Designing a minibinder against a peptidyl-prolyl cis-trans isomerase

The target was a peptidyl-prolyl cis-trans isomerase, with the sequence: MPSGVVVQTLTKGTGPSPKASDSVKVHYRGTLTDGKEFDSSYKRGQPISFPLNRVIPCWTEGVQKMQVGGKAKLTCPAATAYGANGVPGTIPPNATLNFEVELLGIGG

The starting design was a 94-residue minibinder: SIRRLERRVEEIIEEIREIAFRAYMLGEESEEDMRFIYEAAKAILEYEKTGSLEGLRELVAKSKVSSRRAKEVKRKLRRLIRLAEELARERRRQ

Modelled complex:
Amino acid sequence: MPSGVVVQTLTKGTGPSPKASDSVKVHYRGTLTDGKEFDSSYKRGQPISFPLNRVIPCWTEGVQKMQVGGKAKLTCPAATAYGANGVPGTIPPNATLNFEVELLGIGG
Amino acid sequence: SIRRLERRVEEIIEEIREIAFRAYMLGEESEEDMRFIYEAAKAILEYEKTGSLEGLRELVAKSKVSSRRAKEVKRKLRRLIRLAEELARERRRQ
């Protein structure tokens, strides 16, 4: 992808693909490139729902390539995630992020 | 004990970081509330690095927040300050 986002399908879903204007429901795990986990919906035991056009560009672009019921790994260059600022205490400056995303549904 | 208080401080910091990260991820906060959340994360790092509560105290006193997440962060910052003050007192008694 021109943005540098990489989408690696782990499980191909059977349902529709969301558009940027849709809300989606996902489980996810986020890790830094050294494997350190910085967030997980699995750890909380609850999936999350959100408008796809209101998240980091990596997810907006990458989740549209998925199908409901599917699972993928997203590699997010810093420019498509949290950039030079990062998220203090959680995401270092200029960090590339890895996400494992399970697309559970589209609701919007 | 000191170790118990240290764990409690670490736990509240982790809770704040989780809420802050969800605010970044979900994009439901105003620019003003996101600025508060960003400054909170920086003030926590300053506290962890130096032991100083000055940044945290100033932020809590000064800030007006509107969203549920920003209000929860502010509430937890007050708890963090109280725990950190208790921890400092216990360390002086050693």
């Amino acid at each position: 992808m021109p943005s540098g986002v990489v989408v690696q399908t782990l499980t191909k879903g059977t349902g529709p693909s969301p558009k940027a204007s849709d809300s989606v429901k996902v489980h996810y795990r986020g890790t830094l490139t050294d494997g350190k986990e910085f967030d997980s919906s699995y750890k909380r035991g609850q999936p999350i729902s959100f408008p796809l056009n209101r998240v980091i560009p990596c997810w907006t672009e990458g989740v549209q390539k998925m199908q409901v019921g599917g699972k993928a790994k997203l590699t997010c260059p810093a420019a498509t995630a949290y950039g030079a600022n990062g998220v203090p205490g959680t995401i270092p400056p200029n960090a590339t992020l890895n996400f494992e995303v399970e697309l559970l549904g589209i609701g919007g | 004990s000191i170790r118990r208080l240290e764990r409690r401080v670490e736990e509240i910091i982790e809770e704040i970081r989780e809420i802050a990260f969800r605010a970044y991820m979900l994009g439901e906060e105003s620019e003003e509330d996101m600025r508060f959340i960003y400054e909170a994360a920086k003030a926590i790092l300053e506290y962890e690095k130096t032991g100083s509560l000055e940044g945290l105290r100033e932020l809590v006193a000064k800030s007006k927040v509107s969203s549920r997440r920003a209000k929860e962060v502010k509430r937890k910052l007050r708890r963090l300050i109280r725990l950190a003050e208790e921890l400092a007192r216990e360390r002086r008694r050693q």

All structures and outcomes below were computed rather than measured, so they are plausible but untested predictions.

The first trial was L45F, in the binder's second helix, where Leu45 rested against the target's loop residues Pro88 and Gly89. Predicted affinity after the mutation stood far below that of the starting design, which was retained. The model could not place the variant reliably on the target. A rigid aromatic ring may have fitted this loop less well than leucine did.

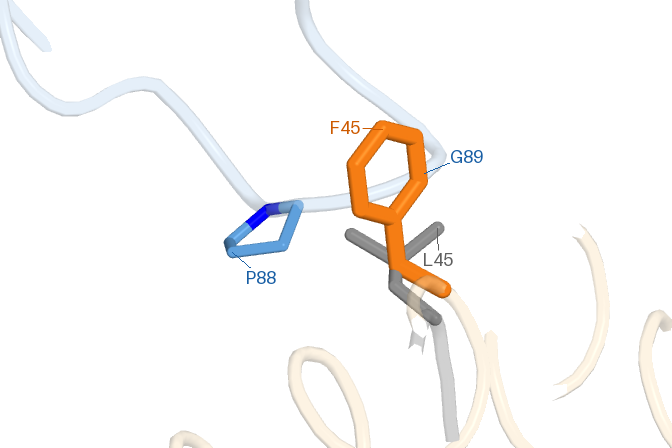
L45F beside target Pro88 and Gly89, with the old side chain in gray, the new one in orange and target residues in blue. Only one of the repeated predictions is pictured each time, with dashes for its possible hydrogen bonds; the description keeps to bonds found in a majority of the models.

Trial 2 made F21Y in the first helix, where Phe21 lay among the target's Phe38, Asp39, Tyr82, Val87, Thr90 and Ile91. The computed verdict was neutral, and phenylalanine stayed. Tyr21 formed a hydrogen bond to target Tyr82 but lost touch with Val87 and Thr90, so the polar gain and the packing loss may have cancelled.

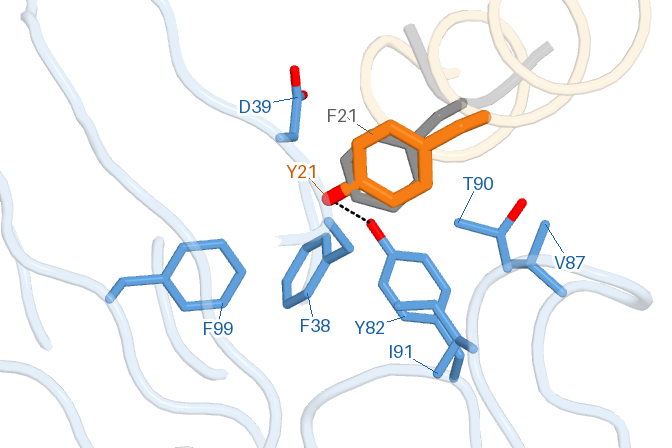
F21Y among target Phe38, Asp39, Tyr82, Val87, Thr90 and Ile91.

Trial 3, Y24F, removed the hydroxyl from a first-helix ring that touched target Tyr82 and Val87. The variant was predicted to be beneficial and became the best design so far. Phe24 leaned on Val87, and the binder's Tyr38 gained contact with target Asn85. The old hydroxyl had no hydrogen bond to the target, so a plain ring probably suited the nonpolar surroundings better.

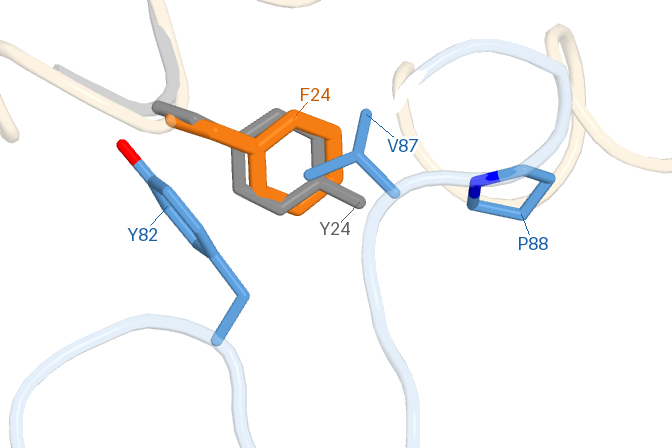
Y24F near target Tyr82, Val87 and Pro88.

Trial 4 combined F21Q and R22Q. Binder Phe21 occupied the largely hydrophobic patch around target Phe38 and Tyr82, while Arg22 lay against target Arg44 despite their shared positive charge. Expected affinity fell below that of the best design so far, and both mutations were dropped. Gln22 still touched Arg44, without the like charge. Gln21 hydrogen-bonded to Tyr82 but left Val87, Thr90 and Ile91, and binder Met25 gained a backbone hydrogen bond with target Ile56. Lost hydrophobic contact may have outweighed these gains, though neither mutation was tested alone.

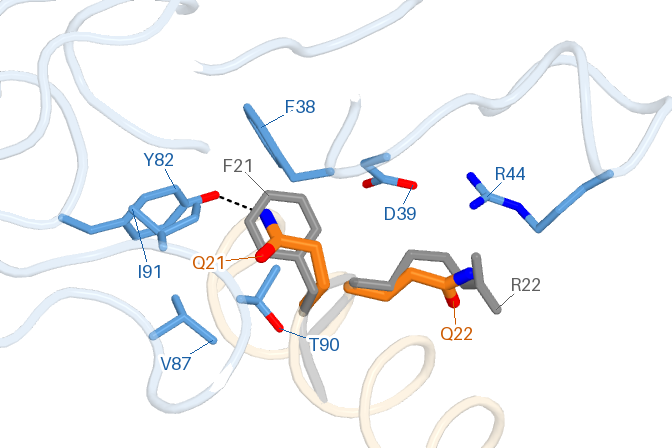
F21Q and R22Q with target Phe38, Asp39, Arg44 and Tyr82.

Trial 5 was R17H, at a first-helix arginine that lay against target Gly89. The prediction came out as a loss, so arginine was kept. His17 only grazed the target's Pro88, Gly89 and Thr90. Glycine leaves the loop backbone exposed, and the long arginine side chain may have covered it better than a compact ring could.

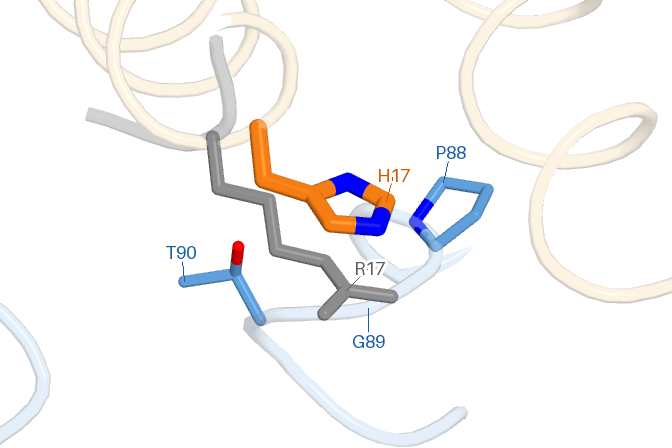
R17H near target Pro88, Gly89 and Thr90.

Trial 6, R17P, replaced the same arginine, and its contact with target Gly89, with proline. The model judged this variant severely detrimental, and it was discarded. No dependable bound arrangement emerged. Proline lacks the backbone NH that a helix needs, so it probably distorted the first helix as well as removing the long side chain.

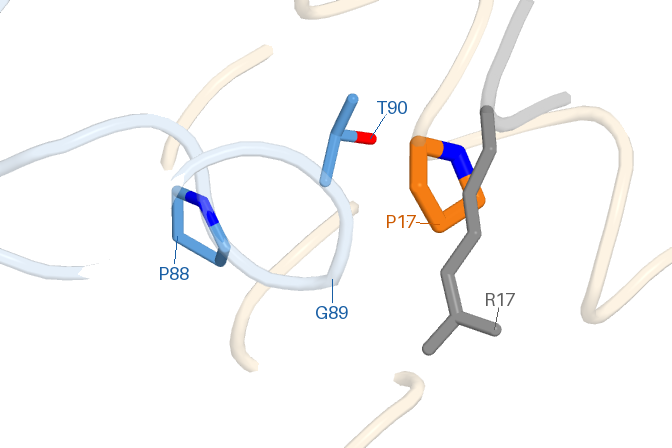
R17P beside target Pro88, Gly89 and Thr90.

Trial 7 made L26P at the end of the first helix, where Leu26 sat against the target's strand residues Ile48 and Phe50. Modelled affinity stood far below that of the best design so far, and leucine remained. Pro26 merely brushed target Arg54 and Val55. Binder Met25 picked up target Phe99, while Phe21 lost Val87. Proline likely both vacated a hydrophobic patch and disturbed the preceding turn of helix.

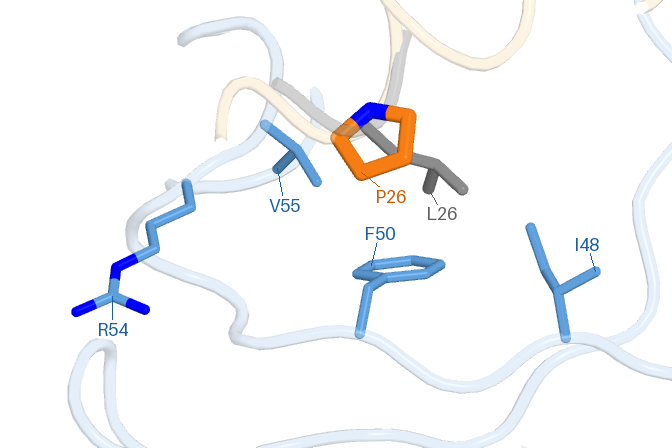
L26P with target Ile48, Phe50, Arg54 and Val55.

Trial 8 was A41V, enlarging a second-helix alanine that touched target Pro88. The computed verdict was a large loss, and the mutation was set aside. The variant could not be positioned with confidence, so there were no contacts to explain the result. Valine favors helices less than alanine does, but one outcome could not establish a general rule for this position.

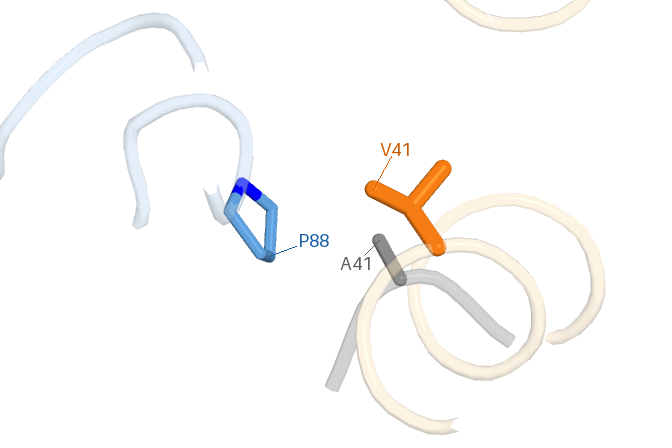
A41V next to target Pro88.

Trial 9 paired E28D with L45K. The binder's Glu28, in a loop, made only glancing contact with target Arg54, while Leu45 covered Pro88 and Gly89. The variant was predicted to be strongly detrimental, and neither mutation was kept. Its placement on the target was uncertain. Putting a charge against the nonpolar proline ring was a plausible cause, but the shorter acid at position 28 could also have contributed.

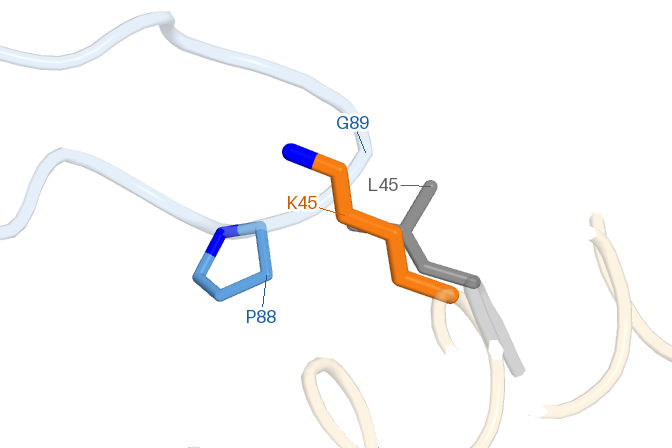
L45K beside target Pro88 and Gly89.

Trial 10, R17Q, put a neutral polar side chain where the binder's arginine met target Gly89. Predicted affinity ended far below that of the best design so far, so Arg17 stayed. Gln17 scarcely reached Gly89 and Thr90. As with histidine, reduced reach or lost charge may have mattered, though the contacts did not explain why this loss was larger.

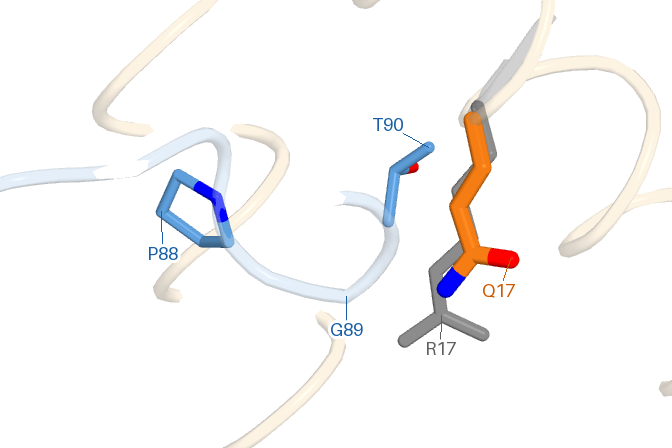
R17Q near target Pro88, Gly89 and Thr90.

Trial 11 tested L26M, exchanging the branched leucine against target Ile48 and Phe50 for an unbranched hydrophobic residue. The model returned a loss, and leucine was retained. Met26 touched the same target residues, so the contacts alone gave no reason. Leucine may have matched the surface more closely, with less flexibility to give up on binding.

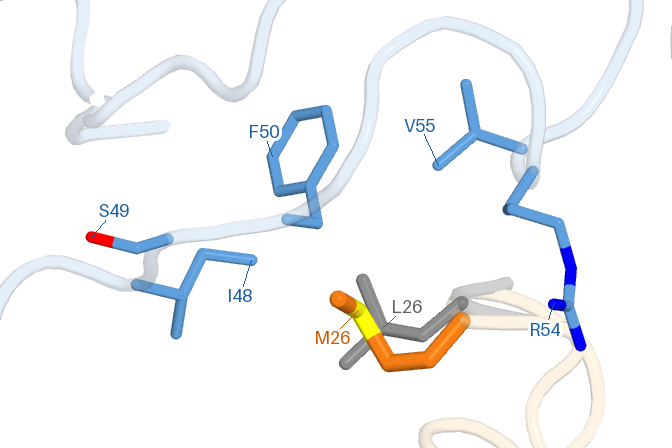
L26M with target Ile48, Phe50 and their neighbors.

Trial 12 combined F21V and M25F in the first helix. Binder Phe21 touched target Phe38, Asp39, Tyr82, Val87, Thr90 and Ile91, and Met25 touched target Tyr28. The variant was judged beneficial in the prediction and became the best design so far. Val21 kept Phe38, Asp39, Val87 and Thr90, and its backbone hydrogen-bonded to Tyr82. Phe25 settled against Val55, Ile56 and Trp59, with a backbone-to-backbone hydrogen bond to Ile56. Moving the aromatic bulk one helical turn along may have filled the hydrophobic pocket better, but the credit belonged to the pair.

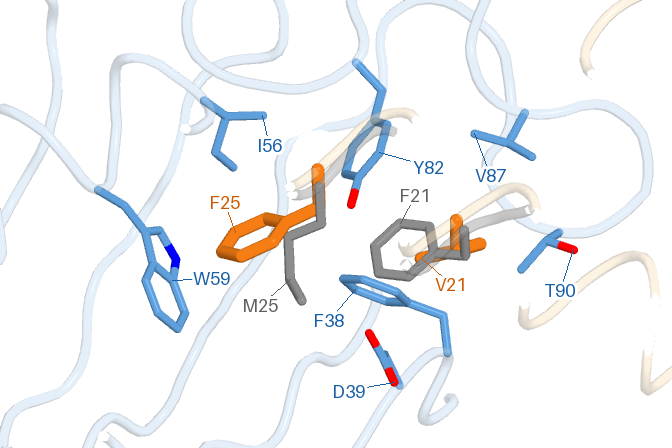
F21V and M25F among target Phe38, Ile56, Trp59, Tyr82 and Val87.

Trial 13 made A41L, lengthening the binder side chain that faced target Pro88. Expected affinity stood level with that of the best design so far, and alanine stayed. Leu41 reached Val87 as well as Pro88, but binder Leu45 lost contact with Gly89. There was evidently room for a larger residue, with one contact perhaps offsetting the other.

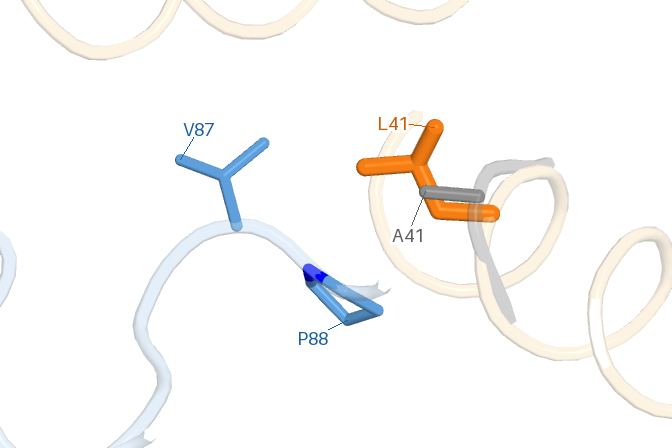
A41L beside target Val87 and Pro88.

Trial 14 returned to A41V at the alanine touching target Pro88, now in a binder carrying Val21 and Phe25. The computed verdict was neutral, and the mutation was not adopted. Val41 simply kept the Pro88 contact. The contrast with trial 8 suggested that the revised first helix made the interface more tolerant, or that the earlier result reflected uncertainty in the model.

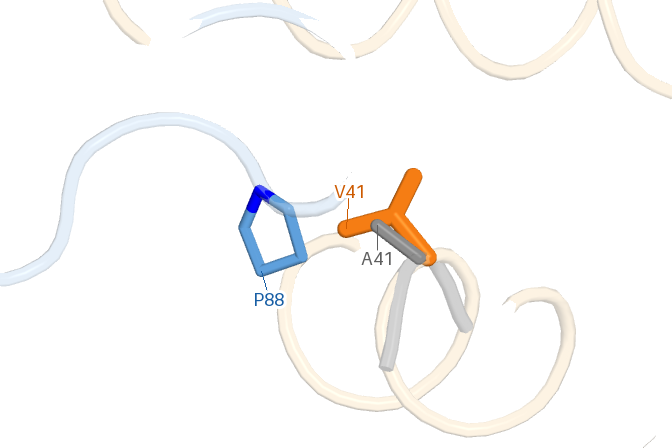
A41V against target Pro88.

Trial 15 was E18G, at a first-helix glutamate with no consistent target contact. The variant was predicted to be inconsequential and was not carried forward. Gly18 likewise made no lasting contact, although binder Arg22 gained a salt bridge with target Asp39. Removing the nearby acid may have freed that arginine, while glycine's poor helix propensity may have offset any benefit.

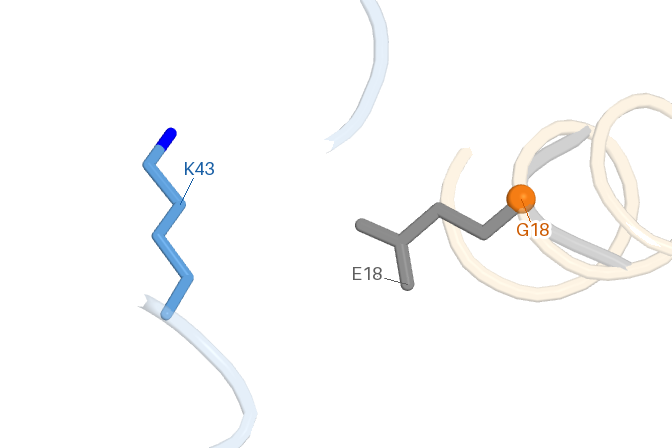
E18G with target Lys43.

Trial 16, G27R, added a long side chain in the loop just after the first helix, where Gly27 only skimmed target Arg54. Predicted affinity rose above that of the best design so far, and this variant took its place. Arg27 lay along target Val55 and hydrogen-bonded to the backbone of Ala81. Arginine probably suited the spot because its hydrocarbon stem could cover a nonpolar residue while its tip reached a backbone carbonyl.

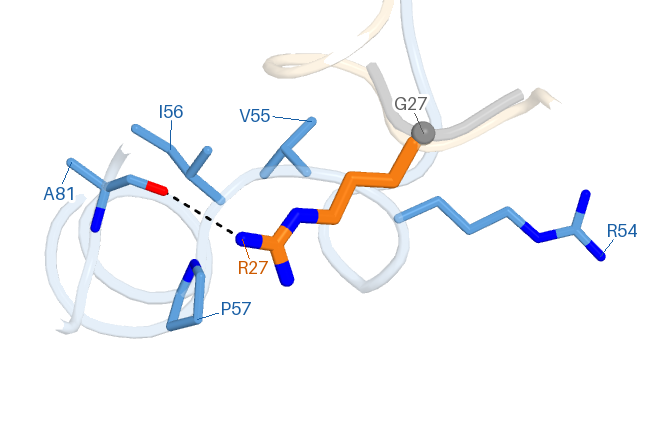
G27R among target Arg54, Val55, Ile56, Pro57 and Ala81.

Trial 17 combined R17K and L45F, at binder positions that both touched target Gly89, with Leu45 also meeting Pro88. The computed verdict was a loss, and both mutations were rejected. Lys17 made only faint contact with Gly89 and Thr90, and Phe45 kept Gly89 but lost Pro88. Either change could have been responsible. Lysine's loose contact hinted that positive charge alone did not reproduce arginine's fit.

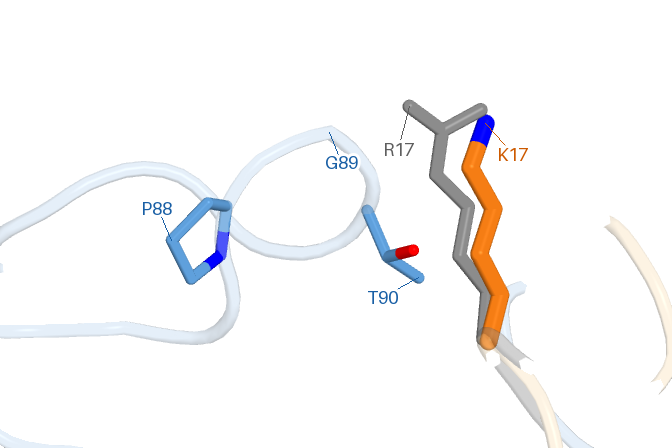
R17K near target Pro88, Gly89 and Thr90.

The best design overall came from trial 16 and carried F21V, Y24F, M25F and G27R. It was predicted to bind far better than the starting design, with a confidently modelled interface. Its sequence was: SIRRLERRVEEIIEEIREIAVRAFFLREESEEDMRFIYEAAKAILEYEKTGSLEGLRELVAKSKVSSRRAKEVKRKLRRLIRLAEELARERRRQ

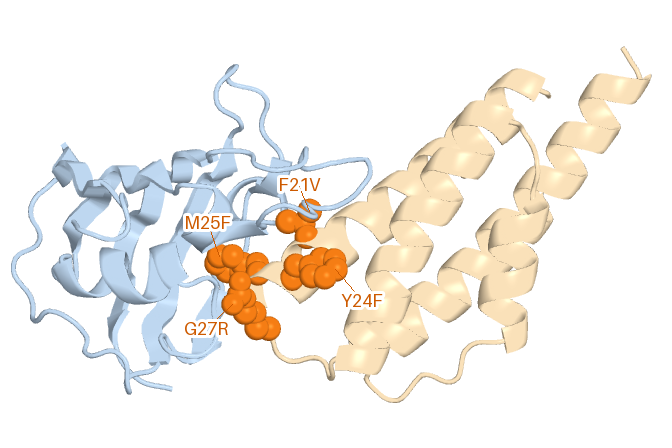
The final complex, with the target in pale blue, the binder in pale orange and side chains that differ from the start as orange spheres.

For this target, the predictions favored a hydrophobic face on the binder's first helix. They preferred valine at 21, near target Phe38 and Val87, together with phenylalanine at 25, against Val55, Ile56 and Trp59. The backbones at these positions hydrogen-bonded to target Tyr82 and Ile56, respectively. Position 24 did best with phenylalanine, which touched Tyr82 and Val87 in the final complex, and position 26 with leucine against Phe50. Just beyond the helix, arginine at 27 reached target Val55 and the Ala81 backbone.

The target's loop around Pro88 and Gly89 formed the other main contact surface. There the predictions favored binder Arg17 and Leu45, with Tyr38, Ala41 and Lys42 also meeting Pro88. Position 41 accepted larger aliphatic residues once Val21 and Phe25 were present, but gained nothing from them.

The predictions argued against proline in the first helix, replacement of Arg17, and methionine at 26. Variants with aromatic or charged residues at 45, or glutamines at 21 and 22, also fared worse, though some of that evidence came from paired mutations. A new hydrogen bond or salt bridge did not by itself ensure a predicted gain, and polar contacts looked most useful when they came with close nonpolar packing.